# Mutations in a nanobody designed against ribonuclease H

Target, ribonuclease H from Panagrolaimus sp. JU765 (possibly a single domain): MPIFRNRRGRLVGTVWTDGCCYRNGSGNPKAGYGTYWGDEHYLNSYGPLPSSNATNNRAELYAVYYAINQAIDEGVKYLRIRTDSAYVKNIFTDWIYYWENNGWKNARGHPVKNQRLIKEIMELIDEHIDVDFIHILRDSEKENSEADTLAKMGAKQY

Starting nanobody, numbered sequentially: QVQLQESGGGLVQAGGSLRLSCKASGITVSNYVMTWYRQAPGKERELVALILRNGTTLTVDSVKGRFTISRDNVQNTVYLEMNNLKPEDTAVYYCNAWDPDTDTDYWGQGTQVTVSS

Computed backbone of the complex, before any changes:
Amino acid sequence: MPIFRNRRGRLVGTVWTDGCCYRNGSGNPKAGYGTYWGDEHYLNSYGPLPSSNATNNRAELYAVYYAINQAIDEGVKYLRIRTDSAYVKNIFTDWIYYWENNGWKNARGHPVKNQRLIKEIMELIDEHIDVDFIHILRDSEKENSEADTLAKMGAKQY
Amino acid sequence: QVQLQESGGGLVQAGGSLRLSCKASGITVSNYVMTWYRQAPGKERELVALILRNGTTLTVDSVKGRFTISRDNVQNTVYLEMNNLKPEDTAVYYCNAWDPDTDTDYWGQGTQVTVSS
Repeated sequence: MPIFRNRRGRLVGTVWTDGCCYRNGSGNPKAGYGTYWGDEHYLNSYGPLPSSNATNNRAELYAVYYAINQAIDEGVKYLRIRTDSAYVKNIFTDWIYYWENNGWKNARGHPVKNQRLIKEIMELIDEHIDVDFIHILRDSEKENSEADTLAKMGAKQY
Repeated sequence: QVQLQESGGGLVQAGGSLRLSCKASGITVSNYVMTWYRQAPGKERELVALILRNGTTLTVDSVKGRFTISRDNVQNTVYLEMNNLKPEDTAVYYCNAWDPDTDTDYWGQGTQVTVSS
């Protein structure tokens, strides 16, 4: 079950997130996010991102942000996020510790991209919910394919 | 020569029910994300309900509990059961078949649903 009570009565959840961004040679990029909680799950969701801000990495982050807010609204206290994004995994398991101590600069001394969204995600985690980021290989889990389909549906809404 | 043929629309009083059908030929409906859209006069087309290739359904909040999408793989047909219809449900309803792997869409011609108060 994607959301269940553990032995201590706390809600635990698992969600697959995905983001996508289409580019074309003449127009604005189109991006979407998807969250897949399981077959027939009422929390399964999708939506677009603003085209002026759209990148694949930002869509992946936004899908995580959206899923965390869904989990908090449901009272989930421990959330596993399964993603095929190495970017998401590396941020929250490694890179953020350096950035907090170096003023949020990348290796070239420039401001880290997507800082505001990353900080908003960290604030939610710090205040409301424990999150475990699980990096999965693309096509290794069928549920990730459904999250991908939802993200693409979100990108169609432009 | 893919074809999606909608049927089952018409005039109904508020509170009534209709069942829309989308019969497909040239494709197998279970290989596509099948979606019902609607478009009211002067408004943009909006998604109403979808069924993923694995059979999972998703319905927008405005029709949740009143509309149900389903799929019959033997008849190669997708349905929209519409209950407790309201005047704001008045629109042309379109069936769509989408292959997310190739980004290929097919559209039906639409069927009119009119809900009178």

All structures were predicted, and all changes in binding were computed from them rather than measured.

## 1. N54M

The binder mutation N54M ranked lower than the starting design. N54, in CDR2, had formed hydrogen bonds with target Y36 and D39, which a methionine side chain is poorly suited to replace. That loss may have mattered, but the variant could not be placed reliably on the target.

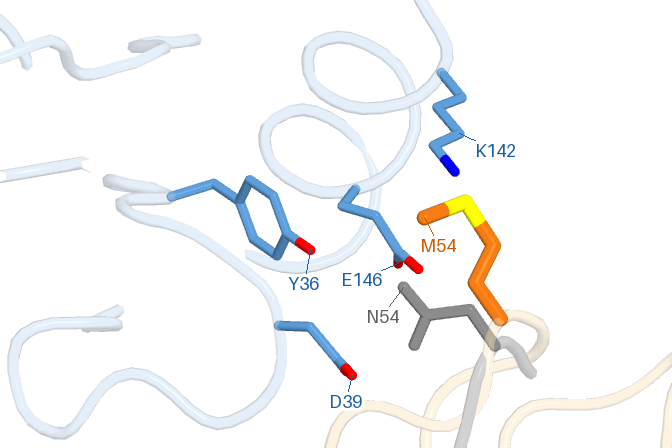
N54M near target Y36, D39 and E146, with the old side chain gray, the new one orange and target residues blue. Dashes in these pictures mark polar contacts in a single prediction; a bond that most other predictions lack is treated as absent in the text.

## 2. L50H/L52F

Computed binding went down with L50H/L52F. In CDR2, L50 had rested against target Y46 and M153, while L52 grazed Y36, E146 and T149. No dependable complex emerged, leaving the polarity of histidine and the bulk of phenylalanine as possible causes.

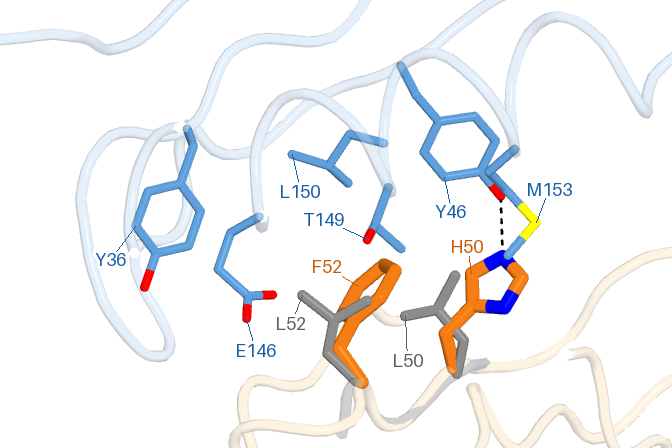
L50H/L52F with target Y36, Y46, E146, T149 and M153.

## 3. L58M

L58M ranked far higher and became the running best. Like leucine, methionine at this CDR2 position lay against target N44, Y46 and L150, and binder T56 gained a hydrogen bond to target Y36. The longer, more flexible side chain may have fitted the same surface better.

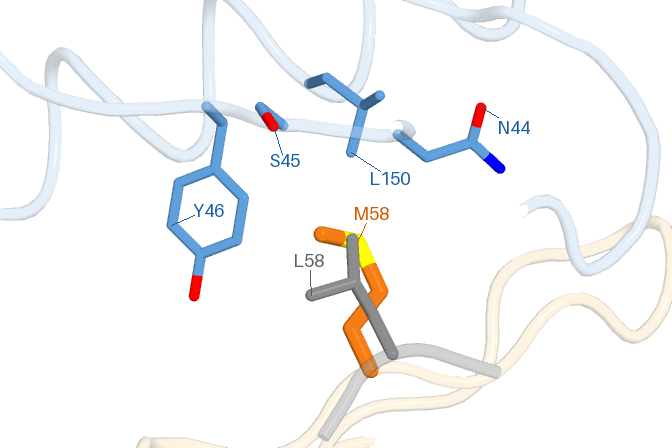
L58M beside target N44, Y46 and L150.

## 4. T35D/L50T/N54Y

T35D/L50T/N54Y was much less likely to bind, by the model, and its position was uncertain. The mutations put a charge in CDR1 near target M153, shortened the side chain facing Y46 and M153, and replaced the amide bonded to Y36 and D39 with a large ring. Any of these could have contributed.

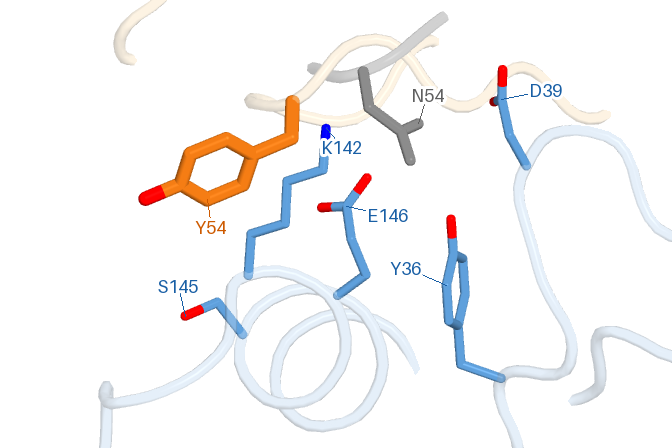
N54Y near target Y36, D39 and E146.

## 5. L50F/N54S

With L50F/N54S, computed binding went up, and both mutations joined L58M in the running best. F50 retained target Y46 and M153 and also reached L150, suggesting that its ring covered this hydrophobic patch more fully. Binder position 54 exchanged its hydrogen bonds to Y36 and D39 for one to E146. Elsewhere, binder L47 and L52 settled against target M153 and T149, respectively, while T56 lost its bond to Y36. Neither mutation was tested alone.

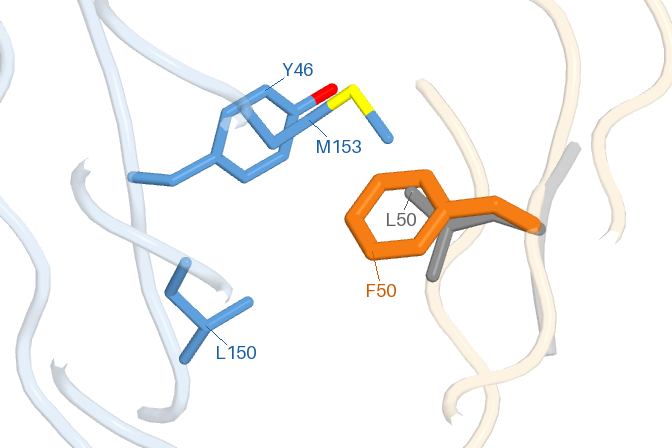
L50F with target Y46, L150 and M153.

## 6. L52F/S54A/P100I

L52F/S54A/P100I was expected to be a much weaker binder. Alanine removed the hydroxyl bonded to target E146, phenylalanine added bulk beside T149, and isoleucine replaced a CDR3 proline that skimmed T149 and K152. Without a trustworthy structure, the cause remained unresolved.

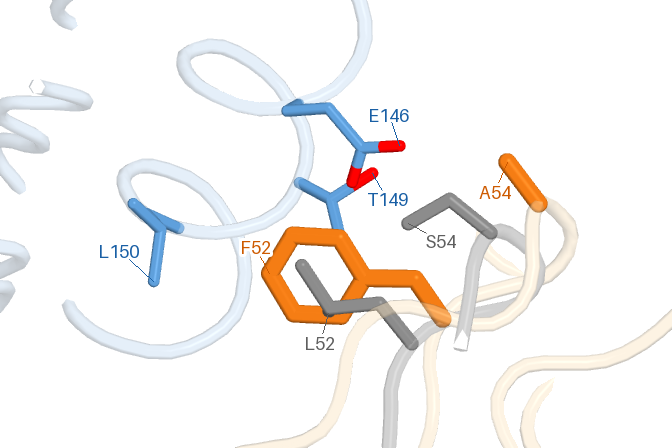
L52F/S54A near target E146, T149 and L150.

## 7. V33P/T57R

The variant V33P/T57R ranked lower. P33, in CDR1, sat against target T149, where valine had only brushed T149 and M153. In CDR2, R57 formed a salt bridge with target E40, but the hydrogen bonds of T57, including a backbone bond, were lost. That loss or the rigidity of proline may have outweighed the charge pairing.

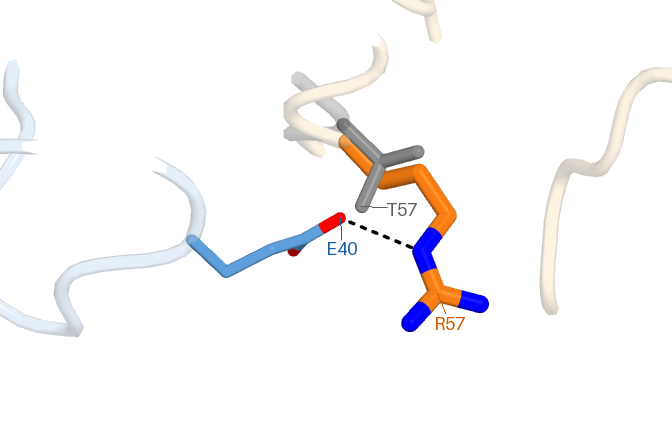
T57R beside target E40.

## 8. F50Y/L52S/T57I

Computed binding fell sharply with F50Y/L52S/T57I. Y50 contacted target T149 instead of Y46, and I57 offered only nonpolar contact to the charged E40. S52 gave up packing against T149 and bonded to E146, while binder T56 gained bonds to target K142 and E146. The new polar contacts apparently did not compensate for what was lost.

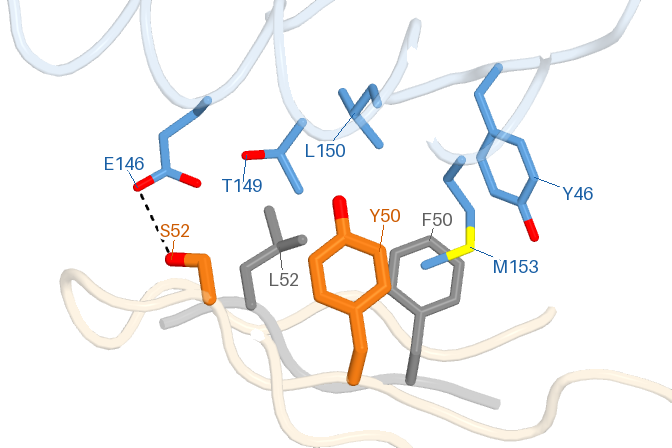
F50Y/L52S with target Y46, E146, T149, L150 and M153.

## 9. S54V/G55A/T56I

S54V/G55A/T56I, all in CDR2, ranked far lower. Hydrogen bonds from S54 to target E146 and from T56 to D39 gave way to nonpolar contacts, with I56 also meeting Y36. A55, like glycine, scarcely reached target E40. Covering carboxylates without supplying a hydrogen bond donor was probably costly.

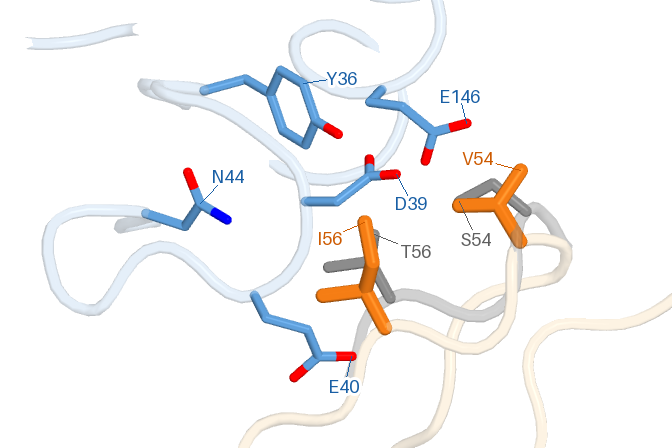
S54V/T56I near target Y36, D39, E40 and E146.

## 10. L52R/G55R/T57P

By the model, L52R/G55R/T57P was far less likely to bind, and no reliable arrangement was found. Although target E40 and E146 offered opposite charges nearby, the arginines may have crowded CDR2. Proline also lacks the hydroxyl and backbone NH of T57, which had bonded to E40.

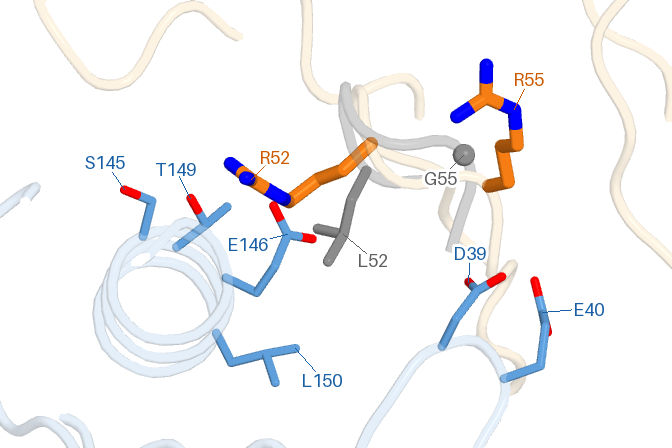
L52R/G55R, laid onto the earlier design's pose, near target D39, E40, E146 and T149.

## 11. F50L/R53L/M58L

F50L/R53L/M58L sent computed binding steeply down. It restored the starting leucines facing target Y46 and L150 and removed a CDR2 arginine in light contact with T149. Poorer coverage of the hydrophobic patch was plausible, although the predicted complex was too uncertain to show it.

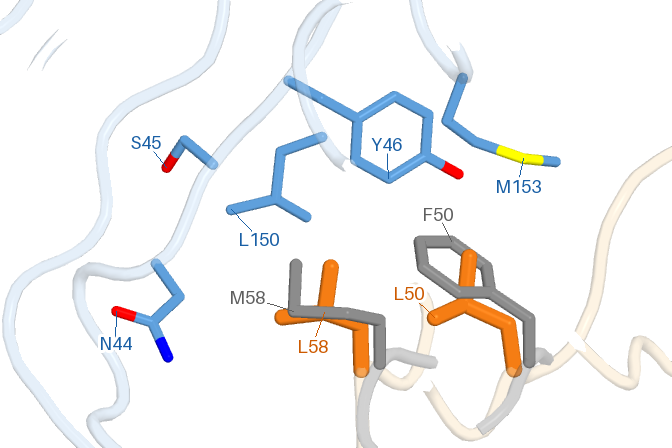
F50L/M58L with target N44, Y46, L150 and M153.

## 12. F50M/T56S

F50M/T56S ranked far below the running best. M50 kept target Y46 and M153 but lost L150, and S56 bonded to the backbone of E40 instead of D39. Binder L47 and L52 also lost their packing against M153 and T149, suggesting a looser interface.

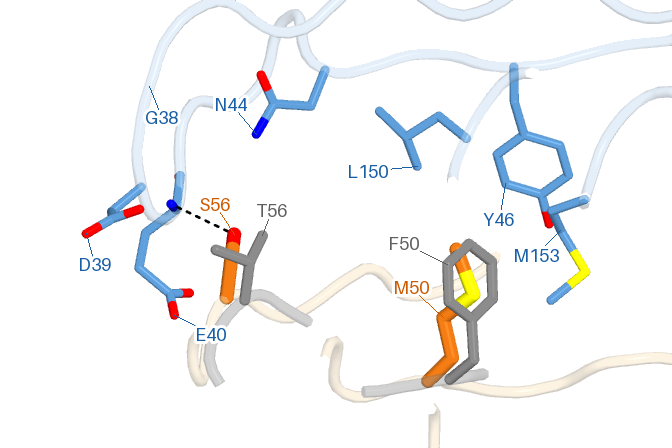
F50M/T56S near target D39, E40, Y46, L150 and M153.

## 13. F50L/W98Y

For F50L/W98Y, much weaker binding was predicted. L50 retained only target Y46, and Y98, in CDR3, kept M153 and K156 but lost K152. Binder V33 and P100 gained packing, whereas L47 and L52 lost it. Both substituted side chains were smaller and probably covered the target less completely.

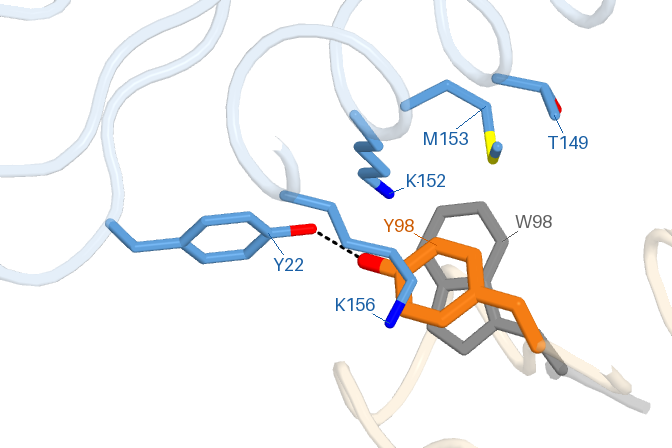
W98Y with target K152, M153 and K156.

## 14. P100V

P100V alone ranked lower. Valine, like proline, made only glancing contact with target T149 and K152, so the contacts did not explain the decline.

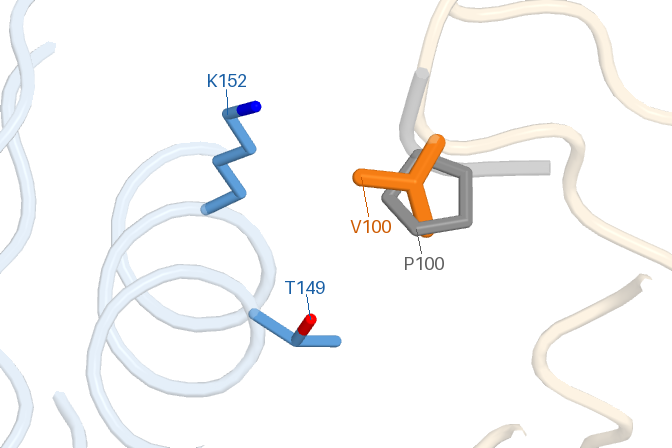
P100V beside target T149 and K152.

## 15. T35S/T57R/P100V

T35S/T57R/P100V was expected to be a stronger binder and became the running best. R57 lay along target E40, forming a salt bridge while keeping the backbone hydrogen bond, and binder L52 gained packing against E146. S35 remained marginal to target M153, as did V100 to T149 and K152. Fuller engagement of E40 may have helped, but no single mutation could be credited, since T57R had ranked lower alongside V33P, as had P100V alone.

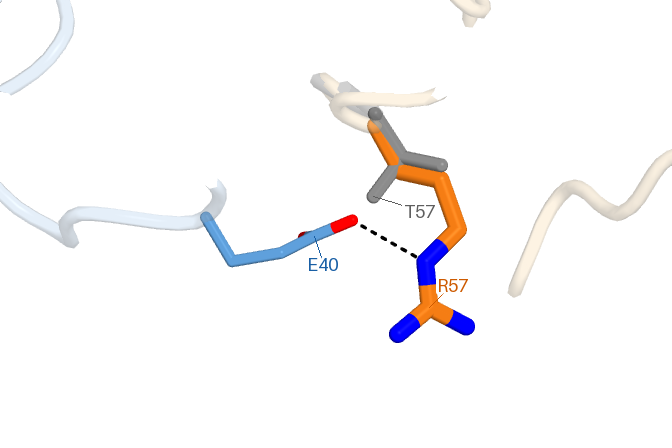
T57R with target E40.

## 16. F50L/T56S/R57T

Computed binding dropped greatly with F50L/T56S/R57T. The variant lacked the ring facing target Y46, L150 and M153 and the charge paired with E40, and it altered the residue bonded to D39. These changes may have acted together, but no binding geometry could be assigned with confidence.

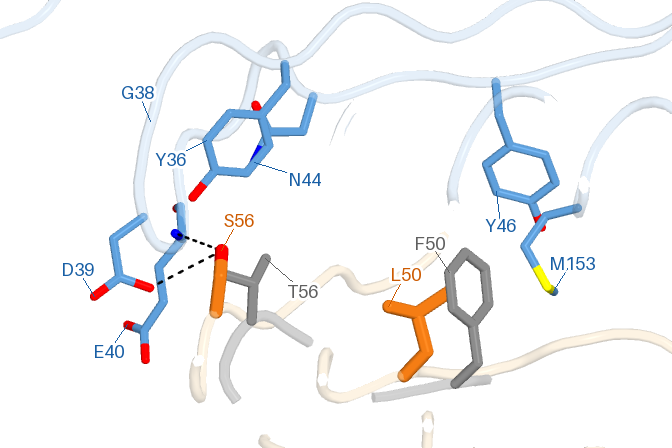
F50L/T56S near target D39, E40, Y46 and M153.

## 17. F50L/D105E

F50L/D105E ranked far lower and yielded no convincing complex. D105, in CDR3, had formed a salt bridge with target K156, and glutamate kept the charge on a longer side chain. The decline matched other variants lacking F50, so the effect of D105E itself was unknown.

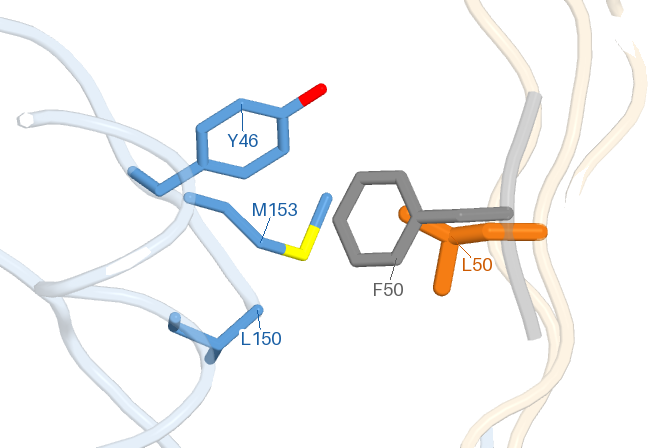
F50L beside target Y46, L150 and M153.

## Final design and target preferences

The best design, variant 15, carried T35S/L50F/N54S/T57R/L58M/P100V and ranked far higher than the start, with a confidently predicted interface.

Final sequence: QVQLQESGGGLVQAGGSLRLSCKASGITVSNYVMSWYRQAPGKERELVAFILRSGTRMTVDSVKGRFTISRDNVQNTVYLEMNNLKPEDTAVYYCNAWDVDTDTDYWGQGTQVTVSS

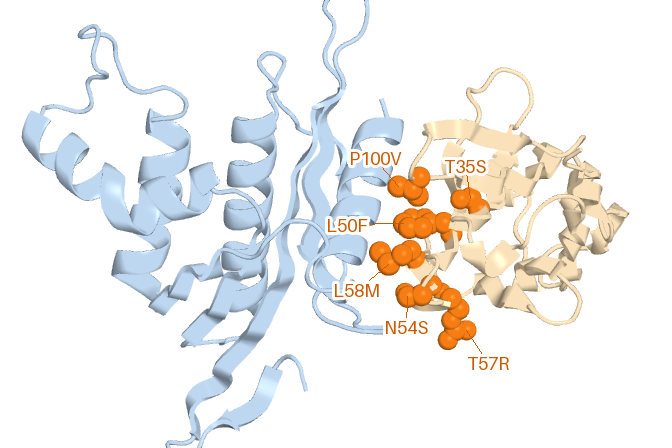
The final complex, with the target pale blue, the binder pale orange and side chains that differ from the start as orange spheres.

The predictions favored broad hydrophobic coverage of target Y46, L150 and M153, supplied by binder F50, M58 and framework L47. Methionine at position 58 was the only individually isolated gain. Every variant that replaced F50 ranked far lower, although each also carried other mutations. Nearby, binder L52 packed against target E146, T149 and L150, the large ring of W98 covered K152, M153 and K156, and the acidic D105 paired with K156.

At the target's acidic residues, the predictions favored hydrogen bond donors in CDR2: the small hydroxyl side chains of S54 for E146 and T56 for D39, and the positive R57 for E40, with its backbone bond intact. Binder R53 added a hydrogen bond to target T149. Judged mostly from combined mutations, the changes to avoid were nonpolar residues at binder positions 54, 56 and 57, smaller or more polar residues at 50, replacement of L52, and prolines at 33 or 57.